# Tuning a nanobody against a carboxypeptidase regulatory-like domain

The target is a carboxypeptidase regulatory-like domain-containing protein from Pseudomonadota, and the sequence used here may be just one domain of it. The site spans several strands, neighboring loops and a short helical stretch. The binder is a 125-residue nanobody, numbered sequentially along its chain.

Target sequence: MAASLCSASFAHTPLCACYGNGDGTVLCEGGFSDGASAAGIAMKVVDGTGNAIVDGKMDSNSEFEFTAPEGPYSVVFEGGEGHQIVIPSTDIAQ

Starting nanobody: QVQLVESGGGSVQAGGSLRLSCAASGRTPSIAYFAWFRQAPGKERENVAVIRWIGDRTYYAESVKGRFTISRDNAKNTVYLQMNSLKPEDTAVYYCAATKWYIADFPSDELYQYWGQGTQVTVSS

Here is the predicted structure of the unmutated complex.
Amino acid sequence: MAASLCSASFAHTPLCACYGNGDGTVLCEGGFSDGASAAGIAMKVVDGTGNAIVDGKMDSNSEFEFTAPEGPYSVVFEGGEGHQIVIPSTDIAQ
Amino acid sequence: QVQLVESGGGSVQAGGSLRLSCAASGRTPSIAYFAWFRQAPGKERENVAVIRWIGDRTYYAESVKGRFTISRDNAKNTVYLQMNSLKPEDTAVYYCAATKWYIADFPSDELYQYWGQGTQVTVSS
């Protein structure tokens, strides 16, 4: 039971989706369930051993773009409040 | 513009089984979650089951646990709802729904972006 997370009308749940642009780059978009912007939210791309390859943040349009690394990687959306979204490269359509 | 098409609905006597299918098609980004919802006459639509596409995480409403199973076929972009030990209370229009959004747990109902047209399930006593 997550009563401390709920004002039911105003849940502040991080959202992230990523997809390939078809040219070797990946675009991620973010937001929050209450409509808040994800601008400035920290983003990382980590390799299969956990090393950060890209360390950045969502832009003013709540987007984050990077060149897909060779091999396995994950995109990490650092949503704050102890909420982190991890999207493995196997979930990202080229 | 994901298109979801349900099939497998129908009439069955109490204690029987039905299997619903939801085929996803169209140009899509990755879909993170699929869900089944149902709406009985005079009642609000309710979430029945959810599956996260990768990792096989599932959720079931308490009223269907142990009787219903959500599953997927990655190659066909299809989600199934196996419904066993059906009761008259399971009578409803069943809807398939999906969202592209990853979240830390399971999506709240308002986050589902794509919906099928529904398939009727009728369970007679």

All structures and effects on binding here are computed estimates, untested by experiment. Each trial is compared with the working design, the best one so far.

## Around the target's Asp91

The first trial is Ile54Val in the binder's CDR2, where isoleucine rests against the target's Asp91. The change is predicted to be neutral and is not kept. Valine reaches the same residue, so the extra carbon seems to add little in this setting.

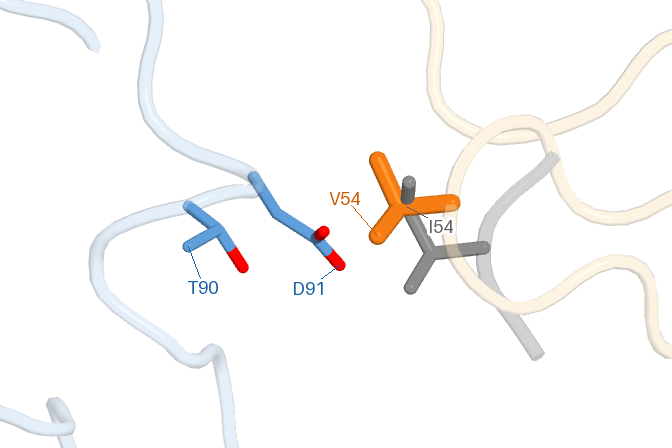
Ile54Val beside Thr90 and Asp91, with the old side chain in gray, the new one in orange and target residues in blue. Each close-up shows one of several predicted models, with close polar atoms joined by dashes; some don't hold up in repeat predictions, and the text doesn't count them.

Tyr102Phe alters a CDR3 residue that lies against the target's Ile87 and Asp91, hydrogen-bonds to Asp91, and forms a backbone-to-backbone hydrogen bond with Cys16. Predicted binding is about the same, so tyrosine stays. Phenylalanine keeps the packing and the backbone bond but loses the bond to Asp91, which gains a salt bridge to the binder's Arg52. The hydroxyl appears dispensable, or the bridge compensates.

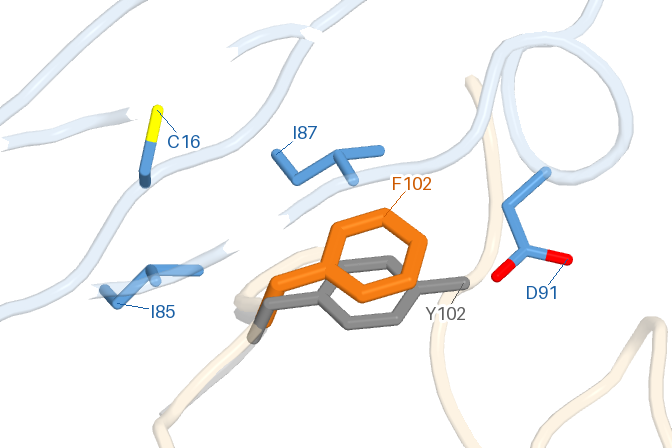
Tyr102Phe with the target's Cys16, Ile85, Ile87 and Asp91.

## CDR3 and the target's Leu15

Trp101Leu replaces a binder side chain that covers the target's Leu15, Cys16, Ala17 and Glu29. The variant is predicted to bind far more weakly, and the model cannot place it reliably. Leucine probably cannot span the strand surface covered by the broad indole ring.

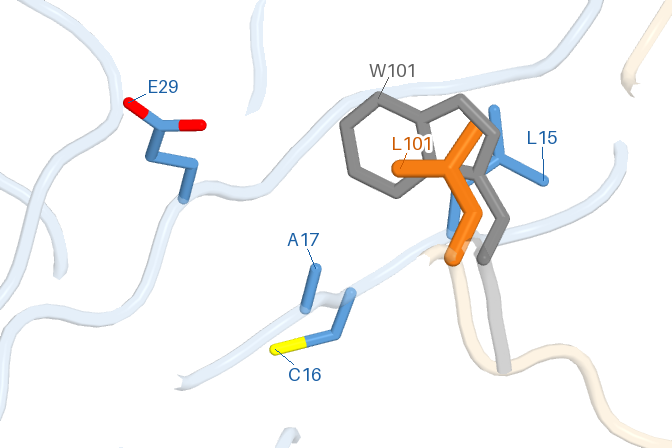
Trp101Leu with the target's Leu15, Cys16, Ala17 and Glu29.

The binder's Leu111 also meets the target's Leu15, and the next trial is Leu111Met. The result is inferior by the score. Methionine still touches Leu15, so the contacts offer no explanation, though a flexible chain may fit less snugly than a branched one.

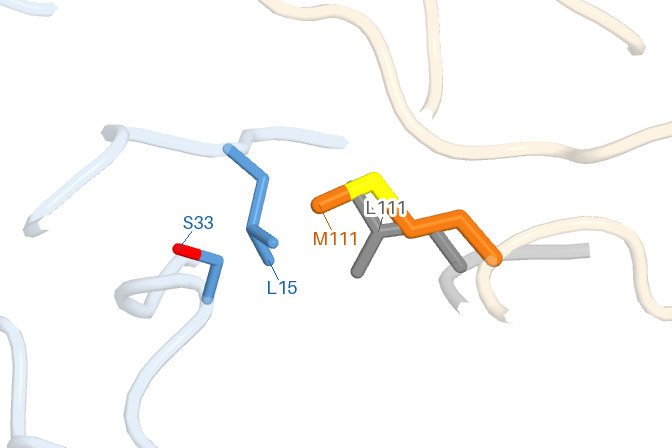
Leu111Met near the target's Leu15 and Ser33.

Ile103Tyr changes the CDR3 residue lying against the target's Thr13 and Leu15. By the model, this design is much less likely to bind. No trustworthy pose emerges, but a plausible reading is that the ring needs more room than this spot offers.

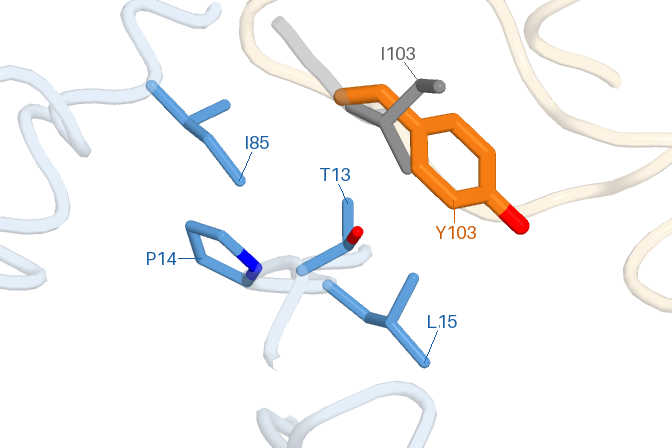
Ile103Tyr with the target's Thr13, Pro14, Leu15 and Ile85.

Leu111Phe returns to the binder leucine that touches the target's Leu15. It is predicted to bind worse, and its placement is uncertain. Methionine and phenylalanine are both hydrophobic, which suggests that shape matters here too. The starting nanobody remains the working design.

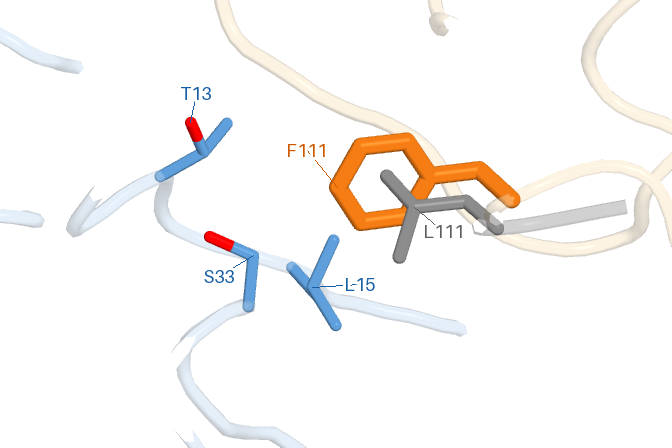
Leu111Phe near the target's Thr13, Leu15 and Ser33.

## The loops facing Asp91

Ser30Arg/Ile54Leu/Tyr102Phe changes all three CDRs. Beforehand, Ser30 hydrogen-bonds to the backbone of the target's Asp91 and Ala93, Ile54 touches Asp91, and Tyr102 engages Cys16, Ile87 and Asp91. The combination is predicted to bind more tightly and becomes the working design.

Arg30 now lies against the target's Tyr19, while Leu54 stays on Asp91. Phe102 loses the hydroxyl bond, keeps the backbone bond and adds packing with Cys16, and the binder's Arg52 again pairs with Asp91. Arginine often sits well against aromatic rings, but no single change can take the credit, and Tyr102Phe alone was neutral.

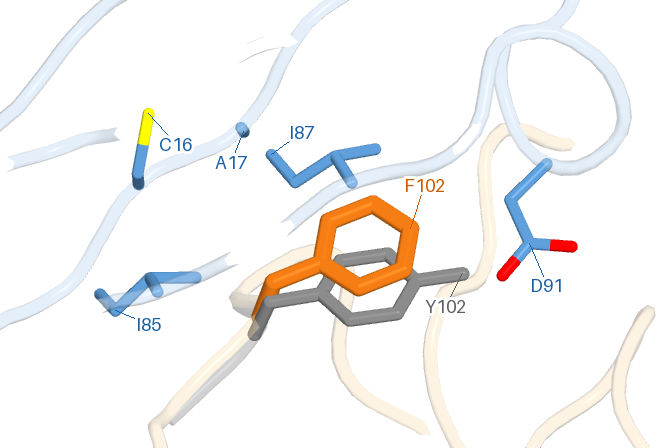
Tyr102Phe with the target's Cys16, Ala17, Ile85, Ile87 and Asp91.

Leu54Val shortens the binder's new contact with the target's Asp91. The change is predicted to be strongly deleterious. Valine still touches Asp91, and the binder's Pro29 now meets the target's Tyr19, so the contacts do not account for the drop. Valine was tolerated in the starting design, so its effect apparently depends on the surrounding residues.

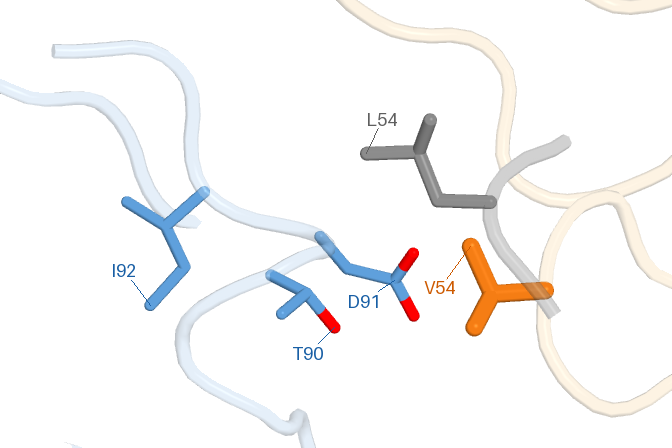
Leu54Val beside the target's Thr90, Asp91 and Ile92.

Next door, Gly55Ser adds a side chain where the binder only grazes the target's Asp91. The score is essentially unchanged, and glycine stays. Serine makes equally faint contact, as might be expected at the rim of an interface.

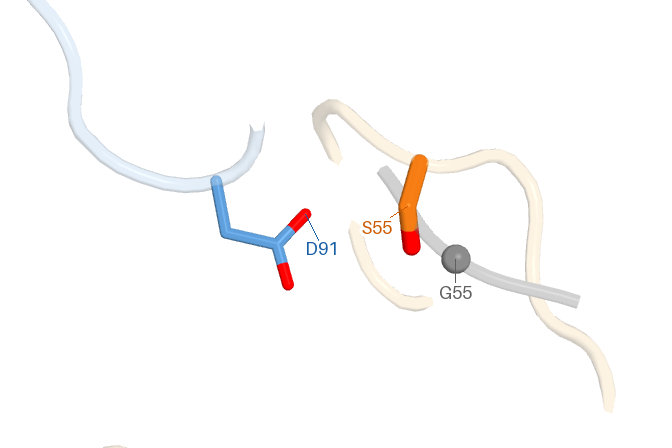
Gly55Ser near the target's Asp91.

Arg52Tyr/Phe102Ile/Leu111Tyr alters the binder's salt bridge to Asp91, its ring against Cys16, Ile87 and Asp91, and its leucine, which now touches Leu15 and Ser33. This variant is predicted to bind far worse, with no dependable pose. The blame cannot be divided, although a ring at position 111 has already fared poorly alone.

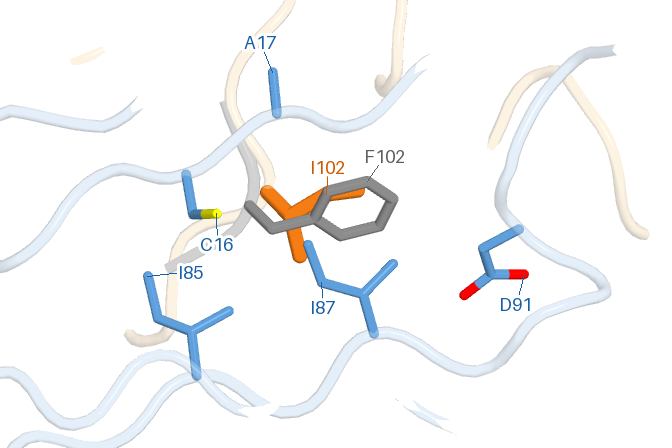
Phe102Ile with the target's Cys16, Ala17, Ile85, Ile87 and Asp91.

## Across the strands and the helix

Ile103Val trims a binder residue that, in the working design, contacts the target's Thr13. The result is superior by the score and is carried forward. Valine only brushes Pro14, Leu15 and Ile85. Added packing hardly explains the gain, but a smaller side chain may let the rest of CDR3 settle, which would fit the earlier tyrosine result.

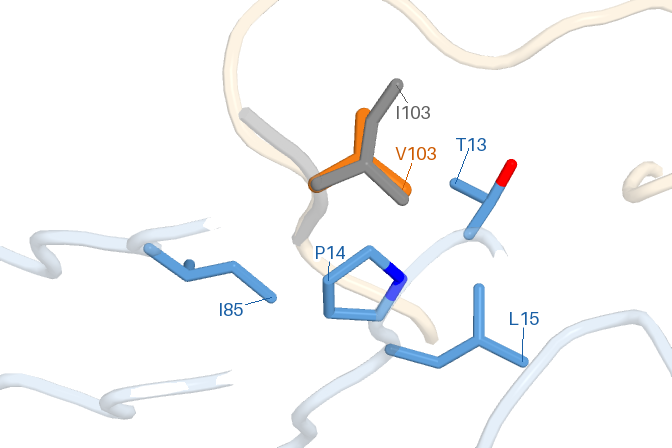
Ile103Val with the target's Thr13, Pro14, Leu15 and Ile85.

Leu54Val is tried in this new background, where the binder's leucine touches the target's Asp91 and Ala93. Predicted binding is again much weaker. Valine retains only Asp91. Lost reach may contribute, though the previous drop occurred without an Ala93 contact to lose.

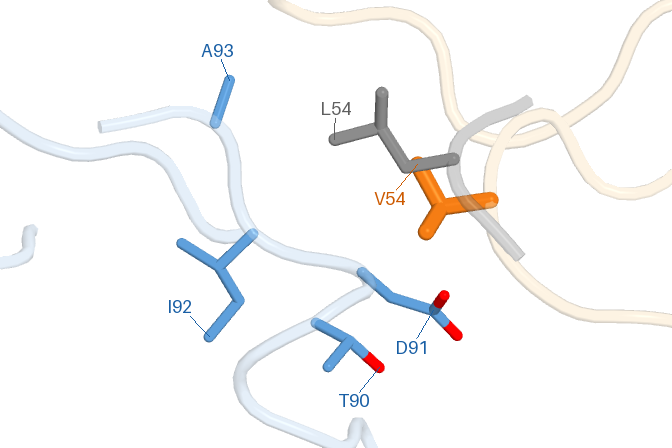
Leu54Val beside the target's Thr90, Asp91, Ile92 and Ala93.

In Leu54Phe/Lys100Arg/Phe102Ser, the outgoing leucine touches the target's Asp91 and Ala93, the lysine lies over Ala17 and forms a salt bridge with Glu29, and the phenylalanine contacts Cys16, Ile87 and Asp91. The model finds this design far less likely to bind.

Phe54 touches only Asp91. Arg100 keeps the salt bridge and trades Ala17 for a hydrogen bond to Tyr19, while Ser102 retains just the backbone bond and Ile87. Lost packing is a likely cause, but the three changes cannot be judged separately.

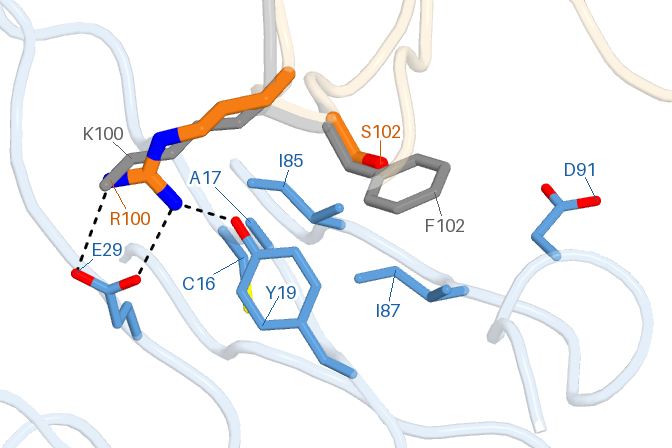
Phe102Ser and Lys100Arg with target residues including Cys16, Tyr19, Glu29, Ile87 and Asp91.

Arg52Val removes the binder's salt bridge to the target's Asp91. It is predicted to be beneficial and joins the working design. Valine sits against Asp91, and the binder's Leu54 gains a contact with Ile92. An exposed salt bridge can be worth little, since both charges give up water to form it, and a compact side chain may let CDR2 fit more closely.

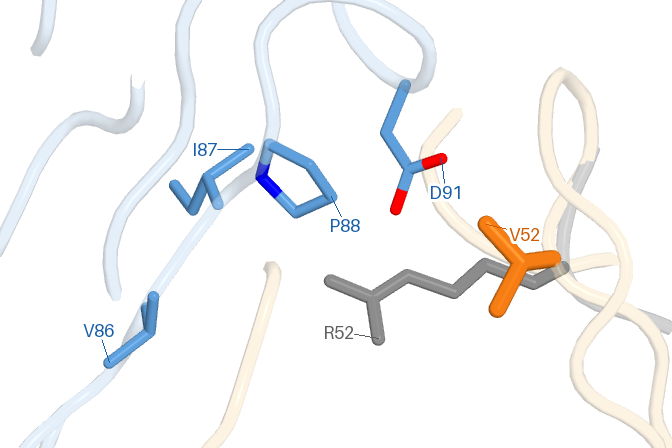
Arg52Val with the target's Val86, Ile87, Pro88 and Asp91.

Val103Leu enlarges a binder residue in light contact with the target's Thr13, Pro14, Leu15 and Ile85. The variant is predicted to bind more weakly. Leucine leans on Leu15 and the binder's Arg57 gains a salt bridge to Asp91, but Phe102 loses its packing with Cys16. The extra bulk may nudge its neighbor out of place.

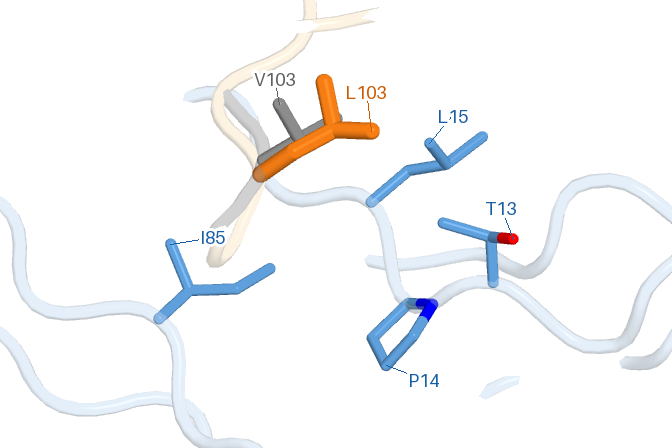
Val103Leu with the target's Thr13, Pro14, Leu15 and Ile85.

Phe102Gly strips away the binder's ring lying against the target's Cys16, Ile87 and Asp91. The design is far inferior by the score. The backbone bond to Cys16 survives and the binder's Trp101 picks up the target's Gly30, but all packing at position 102 disappears, as does Val52's contact with Asp91. The backbone bond evidently needs a side chain's support, and glycine may also loosen the loop.

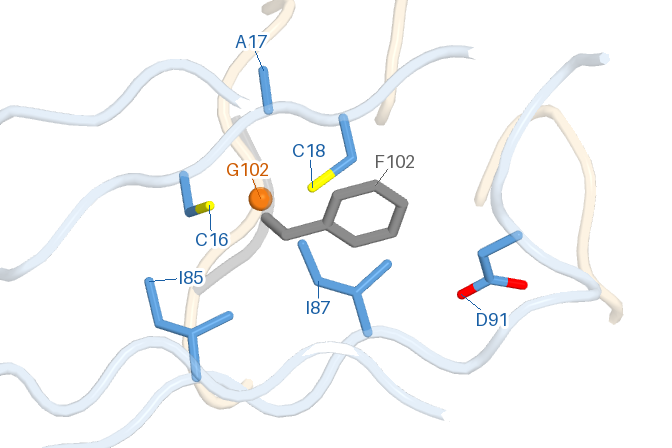
Phe102Gly with the target's Cys16, Ala17, Cys18, Ile85, Ile87 and Asp91.

## What the target wants from a binder

The best design overall carries Ser30Arg/Arg52Val/Ile54Leu/Tyr102Phe/Ile103Val. It is predicted to bind far better than the starting nanobody, with a confidently modeled interface.

Final nanobody: QVQLVESGGGSVQAGGSLRLSCAASGRTPRIAYFAWFRQAPGKERENVAVIVWLGDRTYYAESVKGRFTISRDNAKNTVYLQMNSLKPEDTAVYYCAATKWFVADFPSDELYQYWGQGTQVTVSS

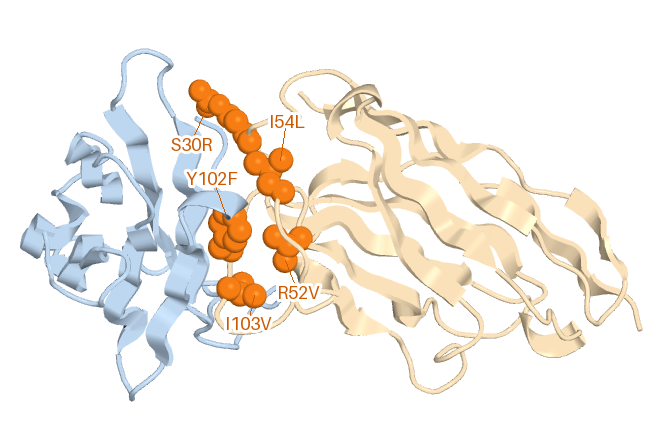
The final complex, with the target in pale blue, the binder in pale orange and side chains that differ from the start as orange spheres.

The predictions favor two aromatic residues at the center of CDR3: Trp101 across the target's Leu15 to Ala17, and a ring at binder position 102 against Ile87 and Asp91, with its backbone bonded to Cys16. Beside them, they favor a small valine at 103 and leucine at 111 against the target's Leu15. The binder's Lys100 pairs with Glu29 and its Arg30 contacts and hydrogen-bonds to Tyr19, though neither position was tested alone.

Around the target's Asp91, the predictions favor close aliphatic packing from the binder's Val52 and Leu54 over a salt bridge from position 52. They argue against shrinking Trp101, removing the ring at 102, adding bulk at 103, putting methionine or phenylalanine at 111, and shortening Leu54 once Arg30 and Phe102 are in place.